The target was a YCII-related domain-containing protein from Croceicoccus, possibly just one domain of it, and the binder was a nanobody.

The target sequence: MFILDITYTAPTERMDELLPDHVAWLEKGRDAGRFVAWGRKVPRTGGMVFAVGVRVEIEAEAQRDPFVANGAASVTVIEFDAKFAAEGLEALRR

The starting nanobody: QVQLVESGGGLVQPGRSLRLSCAASGYTVSDDWNAWYRQAPGKQRELVASISDSDYTYYADSVKGRFTISRDNGKNTVYLQMNSLKPEDTAVYYCNVGIGVYWGQGTQVTVSS

This is the structural model for those sequences.
Amino acid sequence: MFILDITYTAPTERMDELLPDHVAWLEKGRDAGRFVAWGRKVPRTGGMVFAVGVRVEIEAEAQRDPFVANGAASVTVIEFDAKFAAEGLEALRR
Amino acid sequence: QVQLVESGGGLVQPGRSLRLSCAASGYTVSDDWNAWYRQAPGKQRELVASISDSDYTYYADSVKGRFTISRDNGKNTVYLQMNSLKPEDTAVYYCNVGIGVYWGQGTQVTVSS
Repeated sequence: MFILDITYTAPTERMDELLPDHVAWLEKGRDAGRFVAWGRKVPRTGGMVFAVGVRVEIEAEAQRDPFVANGAASVTVIEFDAKFAAEGLEALRR
Repeated sequence: QVQLVESGGGLVQPGRSLRLSCAASGYTVSDDWNAWYRQAPGKQRELVASISDSDYTYYADSVKGRFTISRDNGKNTVYLQMNSLKPEDTAVYYCNVGIGVYWGQGTQVTVSS
């Protein structure tokens, strides 16, 4: 399991301009079975994407995020070895 | 629990207007990115319009100048005003909130003579 820890480095207006492209990237990853959860940080300083796959491929996909590719955000790929997941959250253990 | 109810679709002649509504419950539409998508038979779902939590709007090139996305925070509702409708606008229209997470069941728009 991987977590894409995304941190905004551009003003809100620039993030909003890129947001439709960013959502398309998220949806493509979900439809491919690669992304299993995502959300915004509170306060709105970035986001997190929960991903399954192999590190090299997930790192490459993180760089394809329109936020990252356009220099509007940075991303850190965190590998997470899920030891426990509640009923209904079994995807986290992949 | 989040529920989205789309309404306002129908059968109309080319050149006419419709206003779609997406009433949300269990989720505050002003806190996030909201969008209208459409899907015609045999085609992939496409983004039509979006509005950010900062009121930044986006429109697909095929609808620019004809469609307007808006929201009424007091009614927790997202709207799509569709003017100068064309047969190629025929599709099921879906509202989406929560950055691709919550979807309505869709409302049919059919534009034909």

Residues are numbered sequentially along each chain, without an antibody numbering scheme. The site on the target took in a helical stretch with Asp16, Glu17, Leu19, Pro20, Val23, Leu26, Glu27 and Arg30, a strand with Trp38 and Arg40, and Arg44 in a loop. The nanobody began by meeting it with all three CDRs and some framework.

All the structures and binding outcomes here were computed, and none was measured. A script chose the edits, and each step was made on the best design so far, which I'll call the template.

We began with Asp53→Gly + Ile99→Leu, which was likely detrimental to binding relative to the template. In CDR2, Asp53 had formed salt bridges with the target's Arg40 and Arg44. In CDR3, Ile99 had rested against the target's Val23 and Arg40, with a backbone hydrogen bond to Trp38. The edited binder could not be placed reliably. Losing the acid was a plausible cause, but the two edits could not be separated.

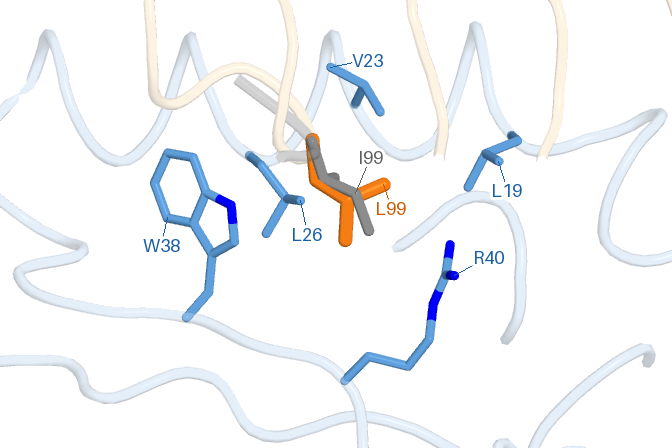
Ile99→Leu near the target's Val23, Trp38 and Arg40, with the old side chain gray, the new one orange and target residues blue. Each close-up shows one of several predicted models, with close polar atoms joined by dashes; the description keeps to bonds found in a majority of the models.

Computationally, the binder carrying Tyr56→Asn bound comparably to the template. This CDR2 tyrosine had lain against the target's Asp16 and Glu17. Asparagine lost Glu17 but stayed against Asp16 and hydrogen-bonded to it, apparently an even trade. The template kept its tyrosine.

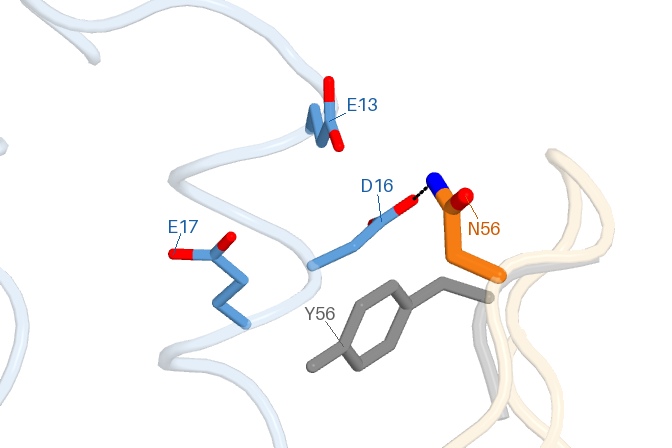
Tyr56→Asn beside the target's Asp16 and Glu17.

When Ser52→Ala was introduced, the modelled complex was tighter. Serine, in CDR2, had both touched the target's Asp16 and hydrogen-bonded to it, and alanine kept only the close contact. Since the binder's Ser54 also bonded to Asp16, perhaps this hydroxyl had not repaid the cost of shedding its water. This design became the template.

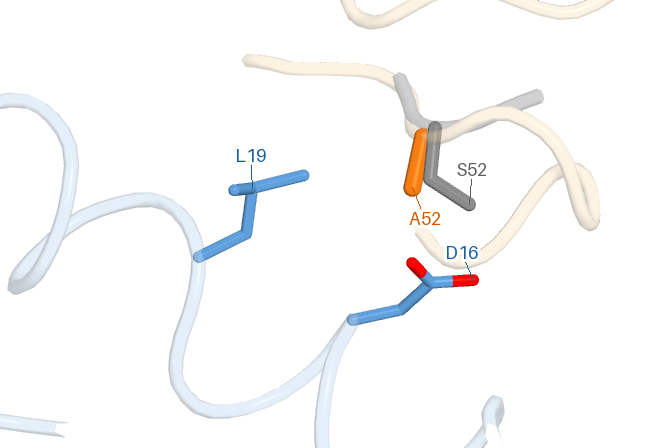
Ser52→Ala beside the target's Asp16 and Leu19.

Swapping in Ser50→Thr left a much weaker predicted binder. Ser50, in CDR2, had only grazed the target's Pro20, and with threonine no dependable complex emerged. The added methyl group may have lacked room, though that faint contact hardly explained so large a loss.

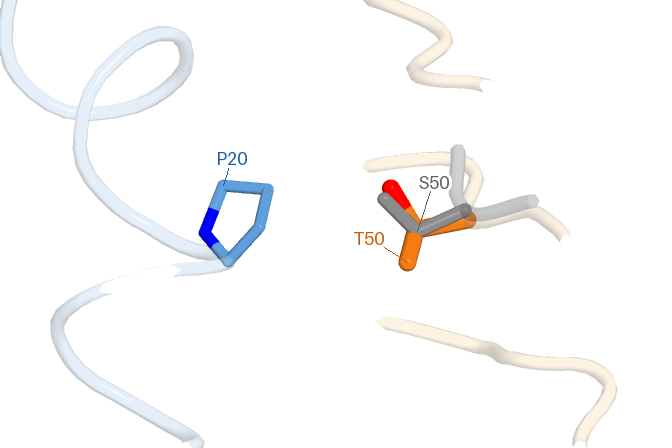
Ser50→Thr near the target's Pro20.

When we put Gly98→Tyr + Gly100→Trp into CDR3, predicted affinity fell. Gly98 had just brushed the target's Trp38, whereas tyrosine reached Val23, Leu26 and Trp38. But tryptophan found no stable partner, and Gly100's backbone hydrogen bond to the target's Arg30 vanished. The binder's Ile99 also lost hold of the target's Trp38 and Arg40, and its Val101 left Trp38. The added bulk seemed to have displaced the loop.

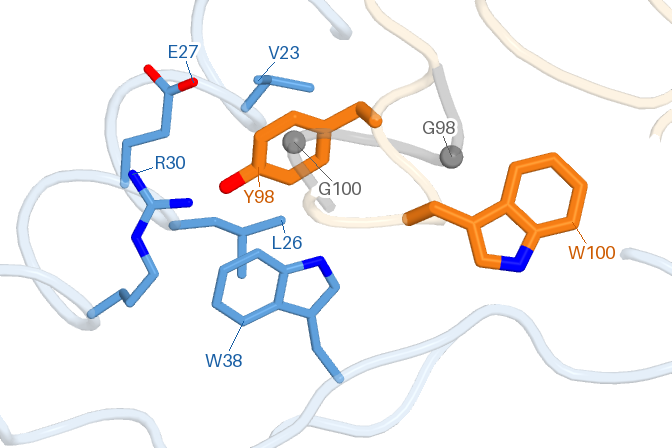
Gly98→Tyr + Gly100→Trp among the target's Val23, Leu26, Arg30 and Trp38.

Ala52→Ser + Asp53→Ser was likely harmful to binding compared with the template. Ser52 regained its hydrogen bond to the target's Asp16, but Ser53 gave up the salt bridges to Arg40 and Arg44. Farther off, the binder's Gly100 and Val101 lost the target's Arg30 and Trp38, respectively. The missing charge probably mattered, although undoing the helpful alanine could itself have explained the drop.

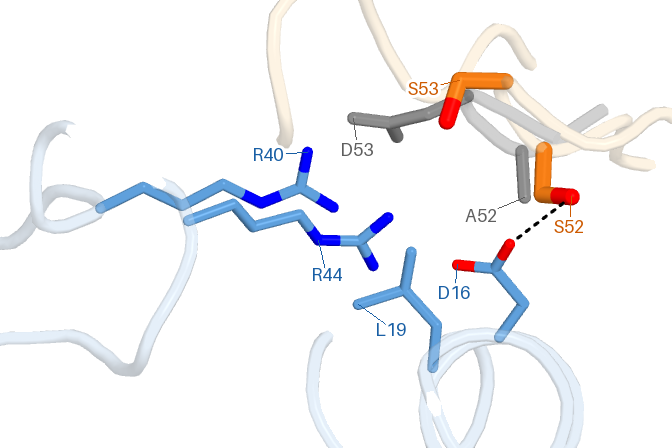
Ala52→Ser + Asp53→Ser near the target's Asp16, Arg40 and Arg44.

In the calculations, the binder carrying Trp33→Ile bound far less favorably than the template. This CDR1 tryptophan had covered the target's Leu19 and Val23, and with isoleucine the binder's position became uncertain. Both side chains are hydrophobic, so the patch presumably needed the breadth of the ring.

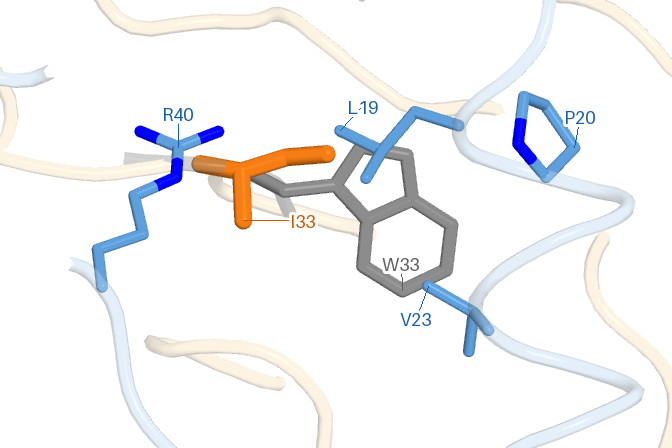
Trp33→Ile facing the target's Leu19, Pro20 and Val23.

With Asp31→Tyr + Ile99→Glu introduced, the predicted complex was tighter. Position 31, in CDR1, only skimmed the target's Arg40 before and after. Glu99 kept the backbone hydrogen bond to the target's Trp38, lay against Val23, and turned a plain contact with Arg40 into a salt bridge. The binder's Trp33 also picked up the target's Pro20. The new charge pair was an attractive explanation, though neither edit was tested alone. Both went into the template.

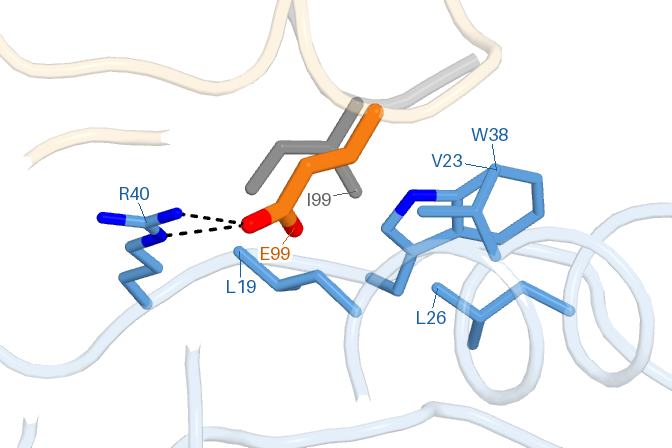
Ile99→Glu among the target's Val23, Trp38 and Arg40.

Swapping in Tyr56→Phe + Gly100→Asn gave a far weaker binder in the model. Phenylalanine kept tyrosine's contacts with the target's Asp16 and Glu17. Asn100 retained the backbone bond to the target's Arg30, and added contact with Val23 and a hydrogen bond to Glu27. However, the binder's Trp33 slipped off the target's Pro20, and its Val101 off Trp38. Perhaps CDR3 needed the backbone freedom of glycine.

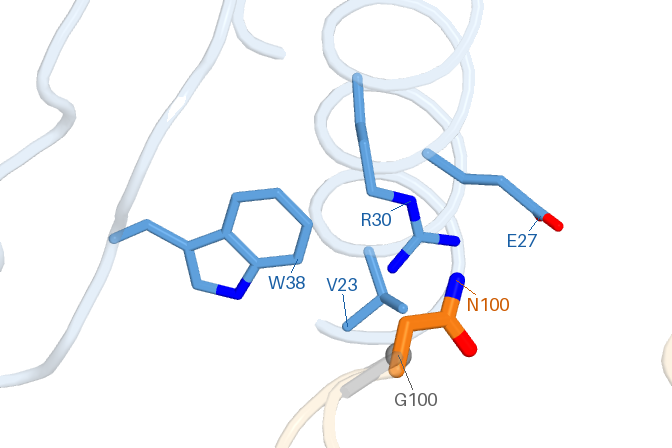
Gly100→Asn near the target's Val23, Glu27 and Arg30.

When we made the single edit Asp53→Glu, computed affinity fell. Glutamate kept the salt bridges to the target's Arg40 and Arg44 and even escaped the like charge of Asp16, but it no longer nestled against Arg44. In this template, the longer side chain may have fitted less snugly.

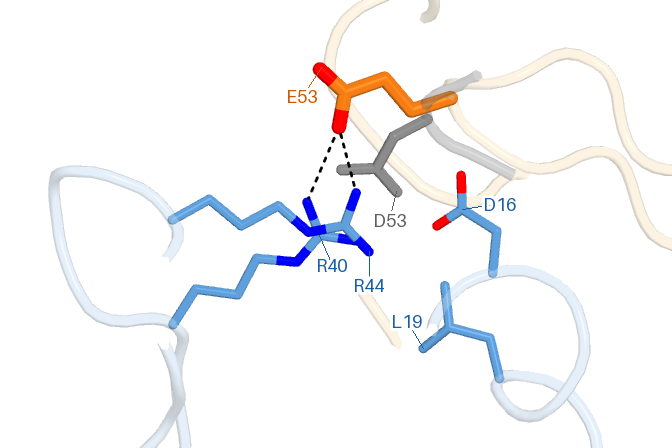
Asp53→Glu among the target's Asp16, Arg40 and Arg44.

Asn34→Thr + Glu99→Met was likely a setback for binding relative to the template. Position 34, in CDR1, had no lasting target contact either way. Methionine kept the target's Val23 and the backbone bond to Trp38, but could only lean on Arg40 without pairing with its charge. The binder's Tyr31 gained a backbone hydrogen bond to that arginine, while its Asp53 fitted less closely against the target's Arg44. The result was consistent with a useful acid at 99, though Thr34 might have contributed.

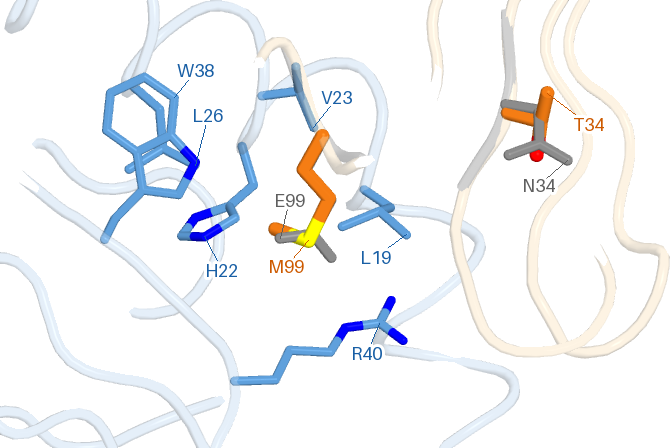
Asn34→Thr + Glu99→Met near the target's Val23, Trp38 and Arg40.

Computationally, the binder carrying Tyr31→Asn bound more favorably than the template. Both residues made only glancing contact with the target's Arg40, and the binder's Trp33 actually lost the target's Pro20. The contacts did not explain this gain. Asn31 was carried forward.

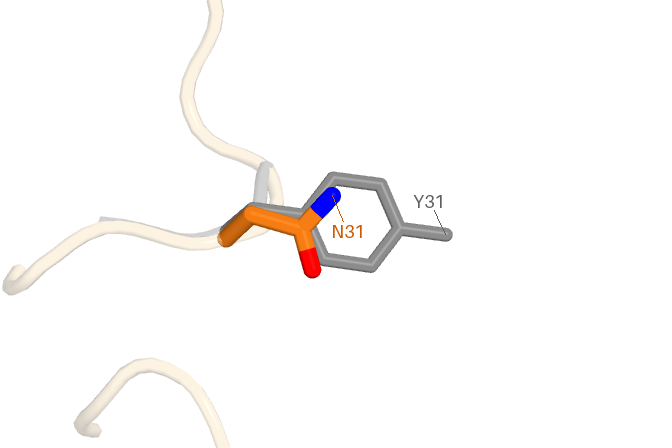
Tyr31→Asn, with no target residue close enough to be drawn.

When Asp53→Glu + Val101→Leu was introduced, the computed complex was tighter. Glu53 held the salt bridges to the target's Arg40 and Arg44, lost the snug fit against Arg44, and stayed near Asp16. In CDR3, Leu101 gave up valine's contact with the target's Trp38, and Gly100 lost its bond to Arg30. Meanwhile, framework Tyr37 settled against the target's Glu27, to which it was already hydrogen-bonded.

Recall that Asp53→Glu alone had fared worse on an earlier template. The difference could have come from Leu101, from the intervening edit at 31, or from their combination with glutamate. Both edits joined the template.

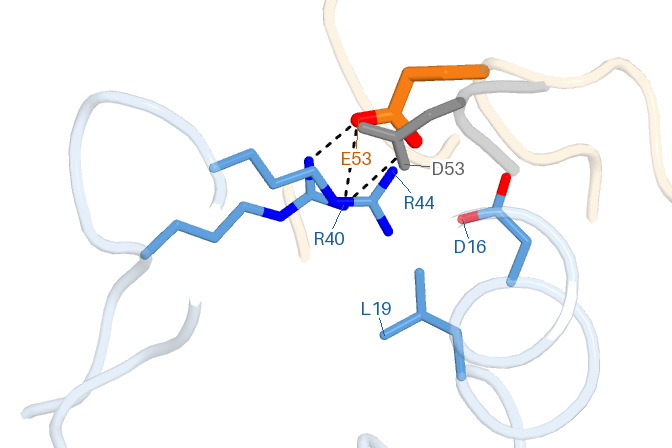
Asp53→Glu beside the target's Asp16, Arg40 and Arg44.

Swapping in Ser54→Tyr left a far weaker predicted binder. This CDR2 serine had hydrogen-bonded to the target's Asp16 through both backbone and side chain. With tyrosine, no trustworthy arrangement was found. Its hydroxyl sits at the end of a large ring, probably too far out to do the same job.

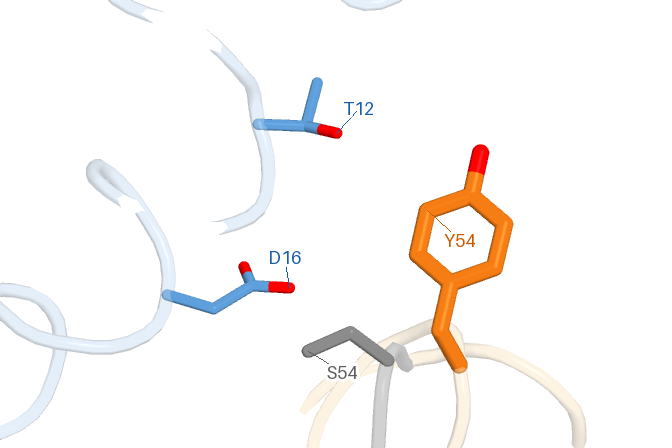
Ser54→Tyr near the target's Thr12 and Asp16.

When we put Ser54→Gly + Tyr58→Thr into CDR2, predicted affinity fell sharply. Gly54 lost serine's hydrogen bonds and scarcely reached the target's Asp16, and the binder's Glu53 also moved away from that residue. Thr58 still met the target's Pro20, but with less surface to offer than tyrosine. Either edit, or both, could have loosened the loop's grip.

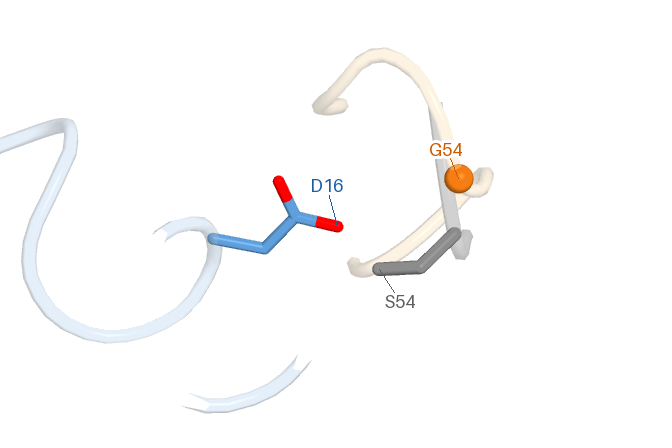
Ser54→Gly beside the target's Asp16.

Tyr56→Phe alone was likely neutral for binding relative to the template, which stayed unchanged. The ring still lay against the target's Asp16 and Glu17, so the hydroxyl seemed dispensable. Although the template had changed in between, this pointed toward Gly100→Asn as the costly half of the earlier pair.

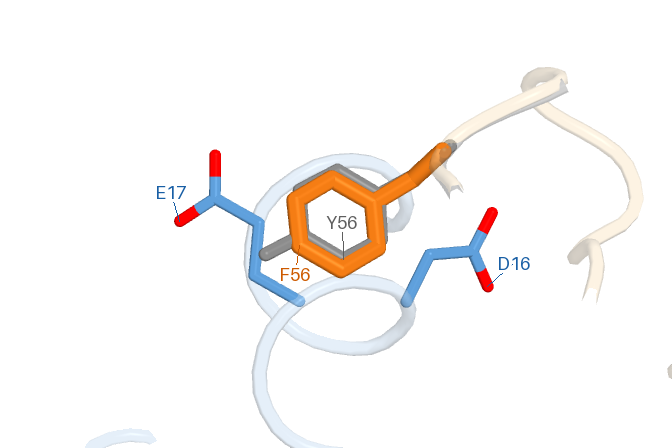
Tyr56→Phe beside the target's Asp16 and Glu17.

In the model, the binder carrying Ser50→Met + Ser54→Gly bound much less favorably than the template. Ser50 had been at the fringe of the target's Pro20, and Ser54 had been bonded to Asp16. After the edits, the binder had no well-defined placement. As with threonine, crowding at 50 was plausible, but here the hydroxyl at 54 was missing too.

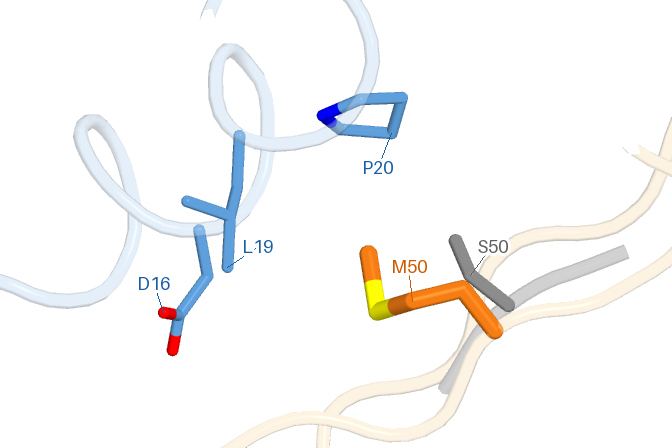
Ser50→Met near the target's Asp16, Leu19 and Pro20.

With Trp33→Ala + Glu99→Trp introduced, the predicted complex was far weaker. Ala33 no longer reached the target's Leu19 and Val23. Trp99 covered those residues and Pro20 instead, but forfeited the salt bridge to Arg40 and the backbone bond to Trp38. The binder's Tyr37 also lost the target's Glu27, and its Ser54 lost the backbone bond to Asp16. Covering the same patch from another loop apparently could not make up for the disrupted polar contacts.

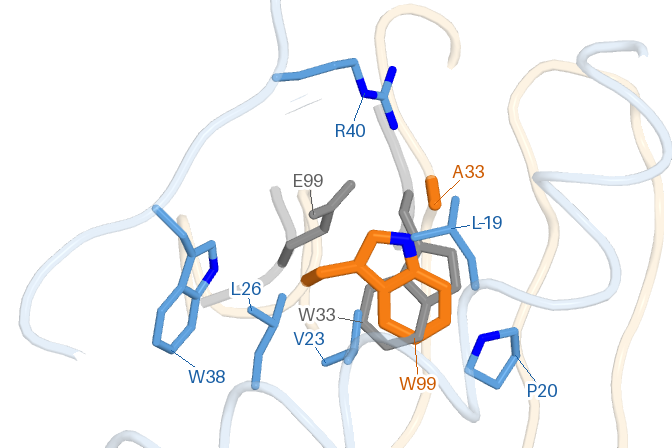
Trp33→Ala + Glu99→Trp around the target's Leu19, Pro20, Val23 and Arg40.

Swapping in Ser54→Gly by itself left a weaker predicted binder. Glycine kept the backbone hydrogen bond to the target's Asp16 but lacked the side-chain one, suggesting that the serine hydroxyl was useful. The loss was smaller than when this edit came with Tyr58→Thr or Ser50→Met, so each of those probably carried its own cost.

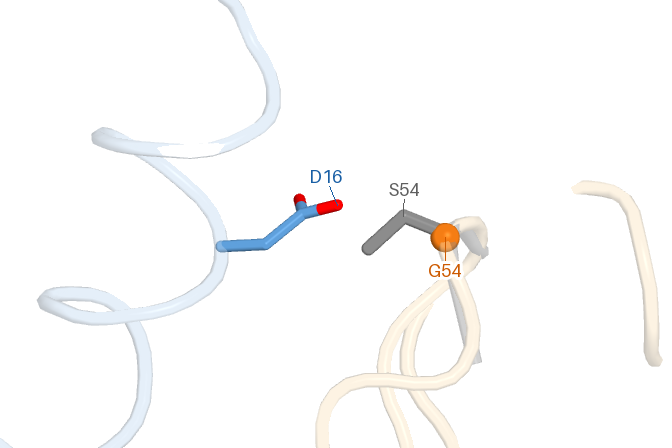
Ser54→Gly next to the target's Asp16.

The best design overall was therefore the template carrying Asp31→Asn + Ser52→Ala + Asp53→Glu + Ile99→Glu + Val101→Leu. It was predicted to bind far better than the starting nanobody, and its interface was modelled with confidence.

Its sequence: QVQLVESGGGLVQPGRSLRLSCAASGYTVSNDWNAWYRQAPGKQRELVASIAESDYTYYADSVKGRFTISRDNGKNTVYLQMNSLKPEDTAVYYCNVGEGLYWGQGTQVTVSS

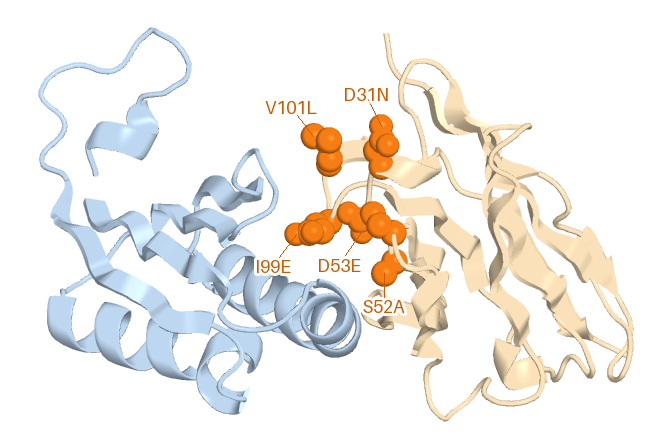
The whole final complex, with the target pale blue, the binder pale orange and the side chains that differ from the start as orange spheres.

So what did this target want? The predictions favored acids facing its arginines: the binder's Asp32 and Glu99 paired with the target's Arg40, and an acid at binder position 53 with both Arg40 and Arg44. Whether aspartate or glutamate served better at 53 seemed to depend on the rest of the design. They also favored the broad ring of the binder's Trp33 over the target's Leu19 and Val23, with Tyr58 against Pro20 and Tyr37 bonded to Glu27.

Around the target's Asp16, the predictions favored a small hydrogen-bond donor at binder position 54 and a small nonpolar alanine at 52, while 56 accepted tyrosine, phenylalanine or asparagine. The best design also had Asn31 and Leu101, for reasons the contacts left unclear.

The predictions argued against enlarging the binder's Ser50, replacing Ser54 with glycine or tyrosine, or shrinking Trp33. On the evidence of paired edits only, they also argued against removing the acids at 53 and 99, shrinking Tyr58, or filling in the CDR3 glycines, where new contacts came at the expense of existing ones.